# Designing an antibody Fv against a bacterial DUF1330 domain-containing protein

The site on this bacterial DUF1330 domain-containing protein poses a problem of mixed chemistry. Its loops present acidic side chains, which need polar partners to replace the water they lose on binding, close to prolines, alanines and a phenylalanine, which call for nonpolar contact. An antibody has to serve both at once. Every structure and binding effect described here is a computational prediction, and none has been measured.

Target sequence: MSAFLIFHGTIIDADKFSEYAQAVPATLSPFDGSITLRGKADSVLCGKHQHAIIASLRFPDLQSAHGWYHSPAYQALIPKRDQAADFTVISYEALD

Starting Fv: VH: EVQLVESGGGLVQPGGSLRLSCAASGFTISDYYIHWVRQAPGKGLEWVAAISASSGRIYYADSVKGRFTISADTSKNTAYLQMNSLRAEDTAVYYCSRWDYATQDSVWGQGTLVTVSS VL: DIQMTQSPSSLSASVGDRVTITCRASQDIVKALAWYQQKPGKAPKLLIYSADKLKSGVPSRFSGSRSGTDFTLTISSLQPEDFATYYCQQNDGFIWTFGQGTKVEIK

The two are predicted to dock like this:
Amino acid sequence: MSAFLIFHGTIIDADKFSEYAQAVPATLSPFDGSITLRGKADSVLCGKHQHAIIASLRFPDLQSAHGWYHSPAYQALIPKRDQAADFTVISYEALD
Amino acid sequence: EVQLVESGGGLVQPGGSLRLSCAASGFTISDYYIHWVRQAPGKGLEWVAAISASSGRIYYADSVKGRFTISADTSKNTAYLQMNSLRAEDTAVYYCSRWDYATQDSVWGQGTLVTVSS
Amino acid sequence: DIQMTQSPSSLSASVGDRVTITCRASQDIVKALAWYQQKPGKAPKLLIYSADKLKSGVPSRFSGSRSGTDFTLTISSLQPEDFATYYCQQNDGFIWTFGQGTKVEIK
């Protein structure tokens, strides 16, 4: 079963976010991950949601998604990530 | 608690075949990639192959591609390495191993010896 | 493929000596490097993960460091139980690579 991660975020520092975002793709390839979607929130049509941006990352399986998130390469970016943005990150098993 | 136990090693002639087993206990193999790593007598560690039991995704070292097949049976919580067209240079202790990225920890079995000799 | 070049291949040292072992990665792996100790007839034992983090239960005389693609394992004061072979491992993803090993022998 393939997997994906959804990053819901609010940018705090745009320059640091740009630096973080540019560094992420190199961390994905060892885990066969890719960024599939990016977006800015337009409006909340129902329910409650506070984050302004979204990114979707796809992986071959949950082990690859979690392996990437906890990898030393990605973990090394987290200090800059946290200075740049506030994120909620959720992993999903694809239901196809 | 968490353990890997290899079995199936033995003496085999060049060109022969052998199947190794890696039985897991204390965890579910479908939650991890299971790896095979070998060590020739007096030599260093050489990574051989990896499998995800859940997705079926597989990786091989170039030295074994086309000759070895890694597989898993989740109902038996066991990974396998089918070794065909064996050569003298395949003589080694074969370990199975798991790396847990969340805890940043490794588990290794005790190893099983494969000897390829005429 | 990522290659790990480990040096030296062997060294002789006395109890109490400071021992340094190095690995160089052929490309940037950030901190995706582990160090193992192996004694004869035994499976490798994890010492250091993420380049510089000490595994629980491993003595504090072991430490790891990184400078770019160069990685170092240091034993600050060698003990009798530290005579073994040491390996670095890159684990950036699911294709692993090991250094060729460093045998630490008693002088």

Residues are numbered sequentially along each chain, without an antibody numbering scheme. At the start, heavy-chain Tyr33, Ser52 and Ser55 hydrogen-bond to target Asp61, while heavy-chain Ser54 and the backbone of Ser30 bond to target Gln63. Heavy-chain Arg57 forms a salt bridge with target Asp32. The light chain rests against target Pro30, Phe31, Ser64, Pro72 and Ala73. Each variant is made from, and compared with, the best design so far, called the working design.

Variant 1. Heavy-chain Tyr33Arg/Ser54Tyr is expected to reduce affinity greatly. Tyr33 had hydrogen-bonded to target Asp61 and lain against Asp61 and Gln63, while Ser54 bonded to Gln63. The variant has no reliable bound structure, so its new contacts are unknown. Arginine could in principle pair with aspartate, but losing one ring and adding another in place of a small serine may spoil the fit.

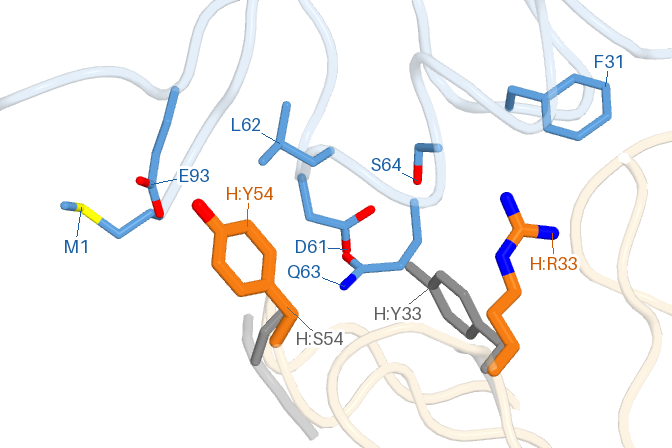
Heavy-chain Tyr33Arg/Ser54Tyr laid onto the earlier design's pose near target Asp61 and Gln63, with old side chains gray, new ones orange and target residues blue. Here and below, any dashes link polar atoms that lie close in one sampled model; the text follows the consensus of the predictions, so the two can differ.

Variant 2. Light-chain Asp92Leu/Phe94Asn is predicted to destabilize the complex severely. Asp92 had rested on target Pro30, and Phe94 on target Phe31 and Ser64. Again the binding geometry is uncertain. Replacing a phenyl ring with a small amide plausibly sacrifices nonpolar contact, though either edit could be responsible.

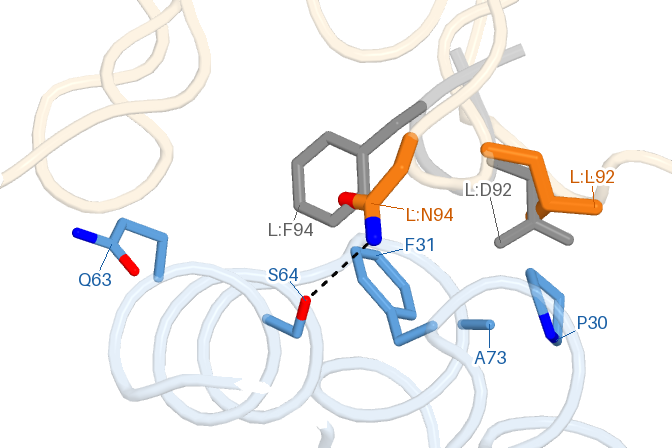
Light-chain Asp92Leu/Phe94Asn near target Pro30, Phe31 and Ser64.

Variant 3. With heavy-chain Tyr101Met and light-chain Phe94Tyr, expected affinity falls sharply. Both original rings had lain against target Phe31, with Tyr101 also covering target Gly67. A glycine leaves a helix surface open to a flat ring, which flexible methionine may replace poorly. This is only an inference, since two residues change and the variant cannot be placed with confidence.

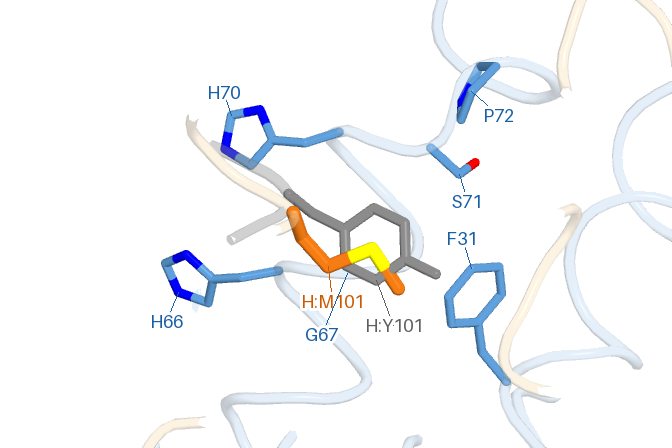
Heavy-chain Tyr101Met near target Phe31, Gly67 and His70.

Variant 4. Light-chain Val30Tyr is expected to enhance affinity greatly. Valine had reached only target Ala73, whereas tyrosine spreads across target Pro72, Ala73 and Ala76, although light-chain Ala32 loses its contact with Pro72. These small nonpolar side chains offer a shallow surface that a broad ring probably covers better. The edit stands alone, so it earns the credit, and the variant becomes the working design.

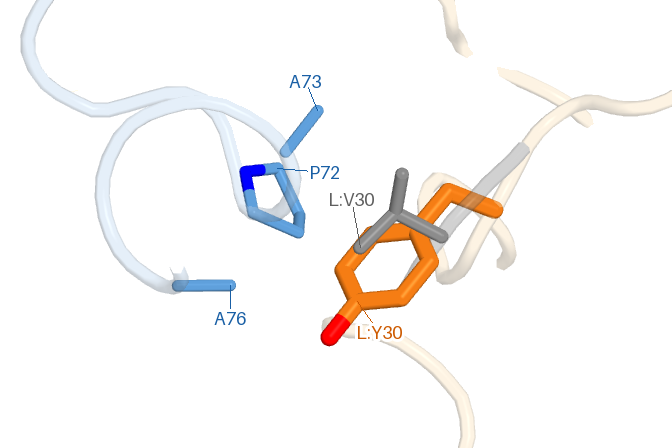
Light-chain Val30Tyr beside target Pro72, Ala73 and Ala76.

Variant 5. Heavy-chain Arg57Lys with light-chain Asp92Asn is predicted to stabilize the complex. Lysine keeps the salt bridge to target Asp32, here without arginine's contact with Pro60, and Asn92 lies on target Pro30 as aspartate did. Removing a negative charge near an acidic target may help, but neither edit is isolated. Elsewhere, heavy-chain Tyr33 gains a hydrogen bond to target Ser64, and heavy-chain Ser52 switches from Gln63, its latest partner, to Asp61. Light-chain Ala32 regains target Pro72 as Tyr30 withdraws to Ala73. Both edits carry forward.

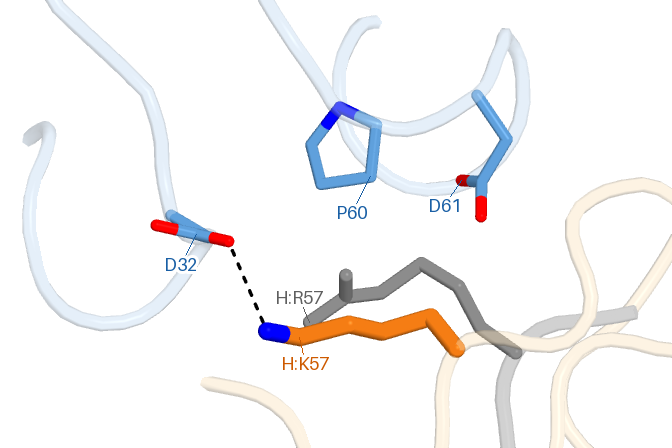
Heavy-chain Arg57Lys near target Asp32, Pro60 and Asp61.

Variant 6. Heavy-chain Tyr32Trp/Ser55Thr is expected to reduce affinity. Tryptophan only grazes target Gln63, as tyrosine did, and threonine preserves serine's hydrogen bond and close contact with target Asp61. Heavy-chain Tyr59 even gains a bond to target Asp32. The contacts do not explain the predicted loss.

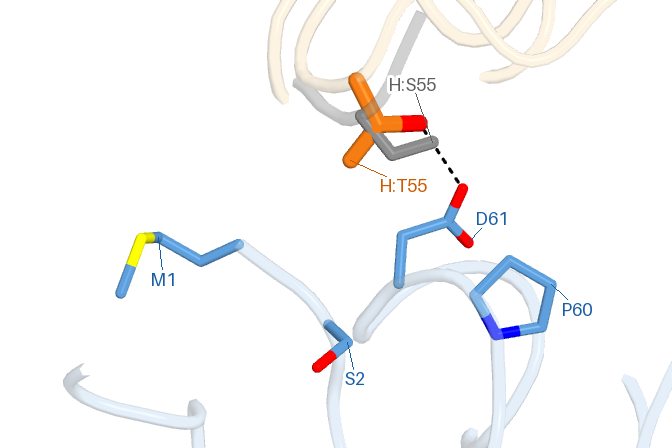
Heavy-chain Ser55Thr near target Pro60 and Asp61.

Variant 7. Heavy-chain Ser52Gly with light-chain Ser50Val is expected to enhance affinity. Glycine gives up serine's hydrogen bond to target Asp61, while valine settles against target Pro72, which Ser50 had only skimmed in the working design. Heavy-chain Tyr59 also gains a bond to target Asp32. Valine is a natural partner for the nonpolar proline ring, and Asp61 retains other donors, but the two contributions cannot be separated. Both edits join the working design.

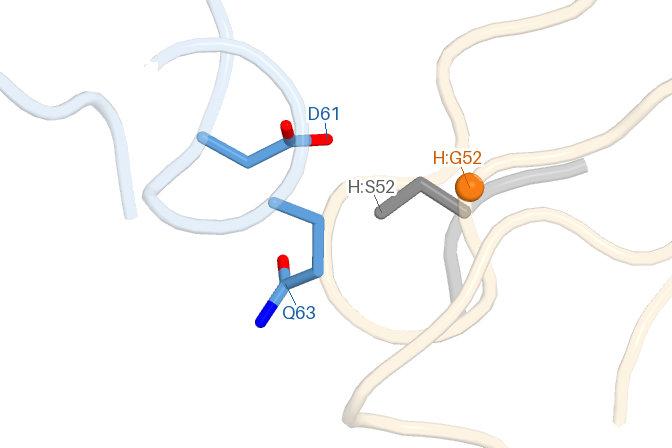
Heavy-chain Ser52Gly near target Asp61 and Gln63.

Variant 8. Heavy-chain Gln104Trp with light-chain Phe94Tyr leaves predicted affinity about the same. Position 104 trades a hydrogen bond to the backbone of target His70 for contact with Pro72. Tyr94 keeps phenylalanine's contacts with target Phe31 and Ser64 and adds a bond to the Gln63 backbone, while heavy-chain Tyr33 loses its bond to Ser64. Gains and losses may cancel, and neither edit is kept. Tyrosine is evidently tolerable at 94 here, which casts more suspicion on heavy-chain Tyr101Met in variant 3.

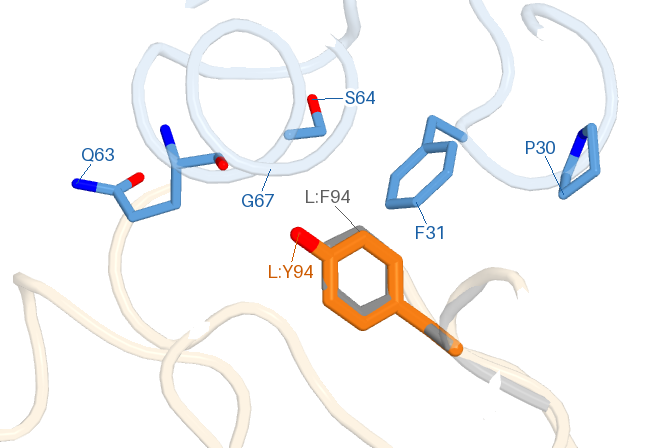
Light-chain Phe94Tyr near target Phe31, Gln63 and Ser64.

Variant 9. Heavy-chain Lys57Arg with light-chain Gly93Ala is predicted to destabilize the complex markedly. Arginine makes the same contacts with target Asp32 and Pro60 that lysine now does. Alanine presses against target Pro30 and Phe31, which glycine only brushed, and heavy-chain Tyr33 loses its bond to target Ser64. The added methyl may crowd the interface or strain its own loop, though arginine could share the blame.

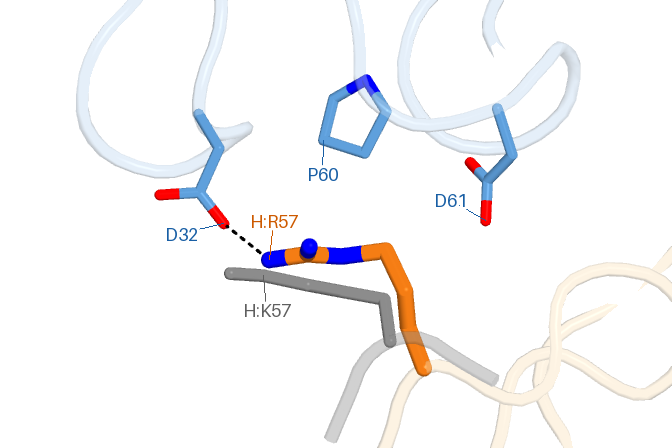
Heavy-chain Lys57Arg near target Asp32 and Pro60.

Variant 10. For light-chain Tyr30Val/Phe94Asn, the prediction is a large reduction in affinity. Valine touches target Pro72 and Ala73, where tyrosine lay on Ala73, but it undoes the edit favored in variant 4. Asn94 keeps contact with target Phe31, hydrogen-bonds to Ser64 and makes a backbone bond with Pro30. The new bonds apparently cannot compensate for giving up both rings.

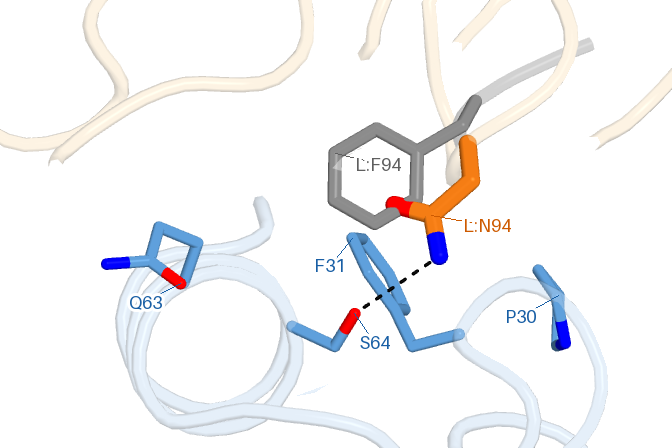
Light-chain Phe94Asn near target Pro30, Phe31 and Ser64.

Variant 11. Heavy-chain Ser30Thr with light-chain Phe94Leu has little effect on the predicted stability of the complex. Position 30 bonds to target Gln63 through its backbone, which threonine does equally well. Leucine stays against target Phe31 and gains a backbone bond with Pro30, but lets go of Ser64, as does heavy-chain Tyr33. Nonpolar bulk at 94 may therefore suffice without aromaticity. The working design is unchanged.

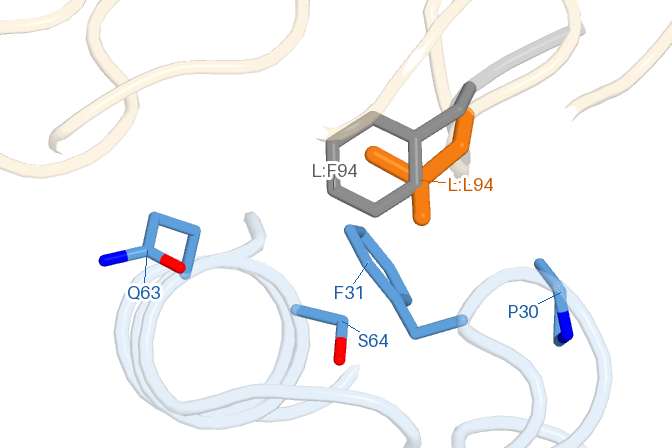
Light-chain Phe94Leu near target Pro30, Phe31 and Ser64.

Variant 12. Heavy-chain Ser54Asn with light-chain Asn92Thr is expected to reduce affinity substantially. Serine's hydrogen bond to target Gln63 disappears, leaving asparagine in glancing contact with Met1, Gln63 and Glu93. Thr92 remains loosely near target Pro30 and Phe31 but no longer brushes Ala73. Light-chain Tyr30 takes over target Pro72 from Ala32 and reaches Ala76. The lost bond is a plausible cause, although threonine may also contribute.

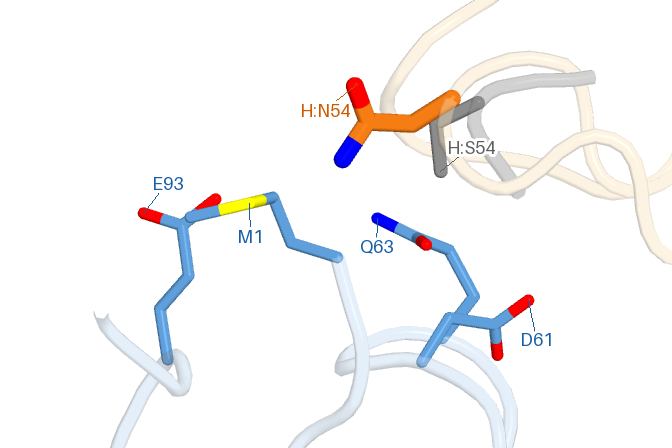
Heavy-chain Ser54Asn near target Met1, Gln63 and Glu93.

Variant 13. Heavy-chain Tyr59Phe/Gln104Glu is predicted to destabilize the complex greatly. Without its hydroxyl, residue 59 loses the hydrogen bond to target Asp32 and all lasting contact with the target. Glu104 loses glutamine's bond to the backbone of target His70, as might be expected when an amide donor becomes a carboxylate. Variant 8 tolerated losing that bond while gaining nonpolar contact, but here nothing replaces it and a negative charge is added.

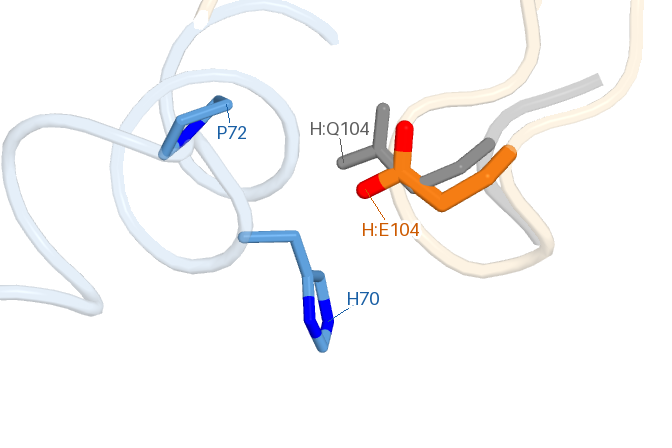
Heavy-chain Gln104Glu near target His70 and Pro72.

Variant 14. Heavy-chain Ala102Gln leaves expected affinity essentially unchanged. Glutamine lies against target His70, which alanine only grazes in the working design, but forms no hydrogen bond. The extra contact may just repay the cost of ordering a flexible polar side chain. Alanine stays.

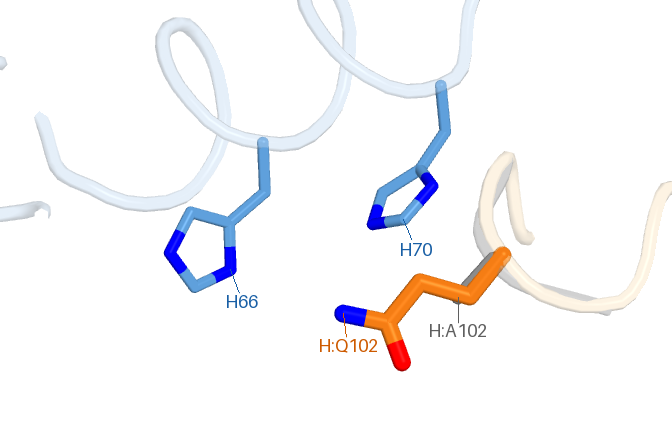
Heavy-chain Ala102Gln near target His66 and His70.

Variant 15. Light-chain Tyr30Trp is predicted to leave the complex about as stable as before. The larger ring keeps target Ala73 and extends to Ala26 and Thr27. Meanwhile heavy-chain Lys57 draws closer to target Asp32, and heavy-chain Tyr59 loses its bond to that residue. Either ring seems to suit position 30, and tyrosine is retained.

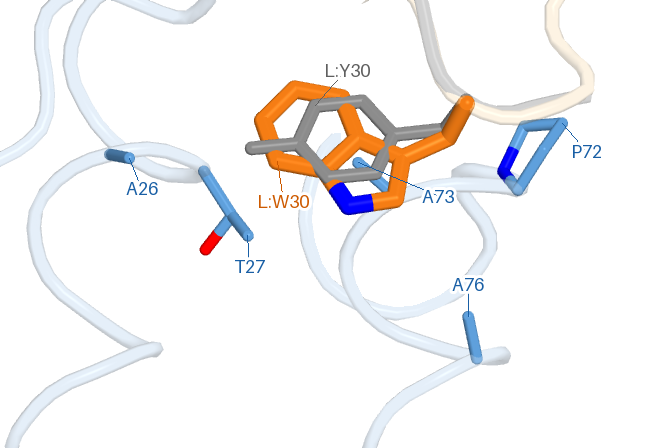
Light-chain Tyr30Trp near target Ala26, Thr27 and Ala73.

Variant 16. Light-chain Gly93Arg is expected to reduce affinity sharply. Arginine lies against target Pro30, where glycine lightly touched Pro30 and Phe31, and heavy-chain Tyr33 again loses its bond to target Ser64. Taken with variant 9, this suggests that position 93 has little room for a side chain or needs glycine's backbone freedom.

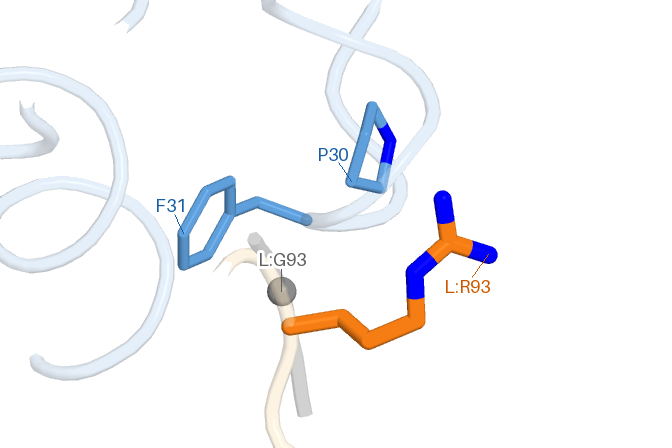
Light-chain Gly93Arg near target Pro30 and Phe31.

Variant 17. Light-chain Val50Leu is predicted to destabilize the complex severely. Both side chains rest on target Pro72, so the contacts alone do not account for the result. Leucine is longer and branches farther from the backbone, and may fit poorly in a space that accommodates serine or valine.

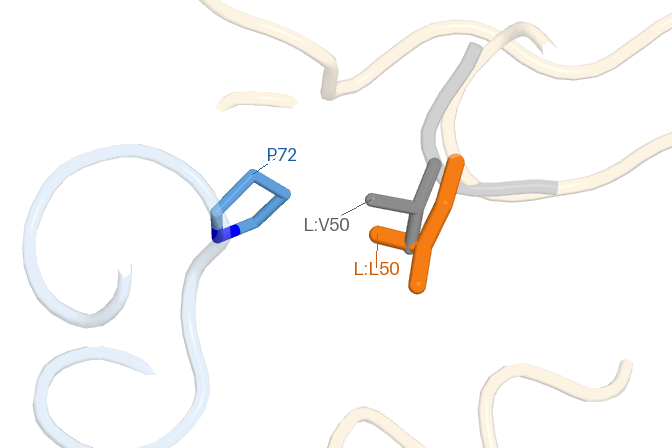
Light-chain Val50Leu beside target Pro72.

Variant 18. With light-chain Asn92Val, expected affinity is reduced. Valine sits firmly against target Pro30, replacing asparagine's slight contacts with Pro30, Phe31 and Ala73. Light-chain Tyr30 reaches target Ala76, but heavy-chain Tyr59 loses its bond to target Asp32. Leucine and threonine at 92 also appeared in poorer variants, so asparagine may suit the loop's shape better, something the contacts cannot establish.

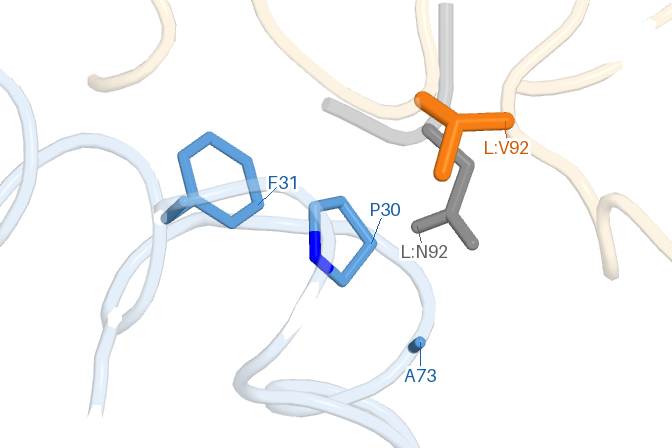
Light-chain Asn92Val near target Pro30, Phe31 and Ala73.

The best design overall is variant 7, which carries heavy-chain Ser52Gly/Arg57Lys and light-chain Val30Tyr/Ser50Val/Asp92Asn. It is expected to enhance affinity greatly over the starting Fv, and its interface is predicted with confidence.

Final Fv: VH: EVQLVESGGGLVQPGGSLRLSCAASGFTISDYYIHWVRQAPGKGLEWVAAIGASSGKIYYADSVKGRFTISADTSKNTAYLQMNSLRAEDTAVYYCSRWDYATQDSVWGQGTLVTVSS VL: DIQMTQSPSSLSASVGDRVTITCRASQDIYKALAWYQQKPGKAPKLLIYVADKLKSGVPSRFSGSRSGTDFTLTISSLQPEDFATYYCQQNNGFIWTFGQGTKVEIK

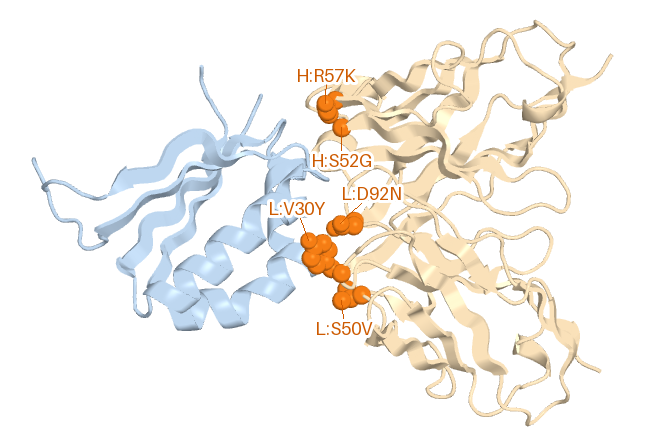
The whole final complex, with the target pale blue, the binder pale orange and side chains that differ from the start as orange spheres.

For the polar part of this target, the predictions favor a heavy chain rich in hydrogen-bond donors. Tyr33 and Ser55 serve target Asp61, with Tyr33 also reaching Ser64. Ser54 and the backbone at heavy-chain position 30 serve target Gln63, positively charged Lys57 and the Tyr59 hydroxyl meet target Asp32, and Gln104 bonds to the target's His70 backbone. Heavy-chain position 52 can do without a side chain. Most of these residues were changed only in pairs, so their individual importance is uncertain.

For the nonpolar part, the predictions favor a matching shape. The clearest gain is an aromatic ring at light-chain position 30, over target Ala73. Target Pro72 takes compact partners in light-chain Ala32 and Val50. Target Phe31 is covered by heavy-chain Tyr101 and a large hydrophobic residue at light-chain position 94, where phenylalanine, tyrosine and leucine all appear workable. Beside target Pro30, light-chain Asn92 and Gly93 are preferred.

The predictions argue against a side chain at light-chain position 93, leucine at light-chain 50 and valine at light-chain 92. Less directly, they disfavor asparagine at light-chain 94, larger residues at heavy-chain 54 and the removal of heavy-chain donors with nothing in their place. On this target, added contact alone is a poor guide to predicted affinity.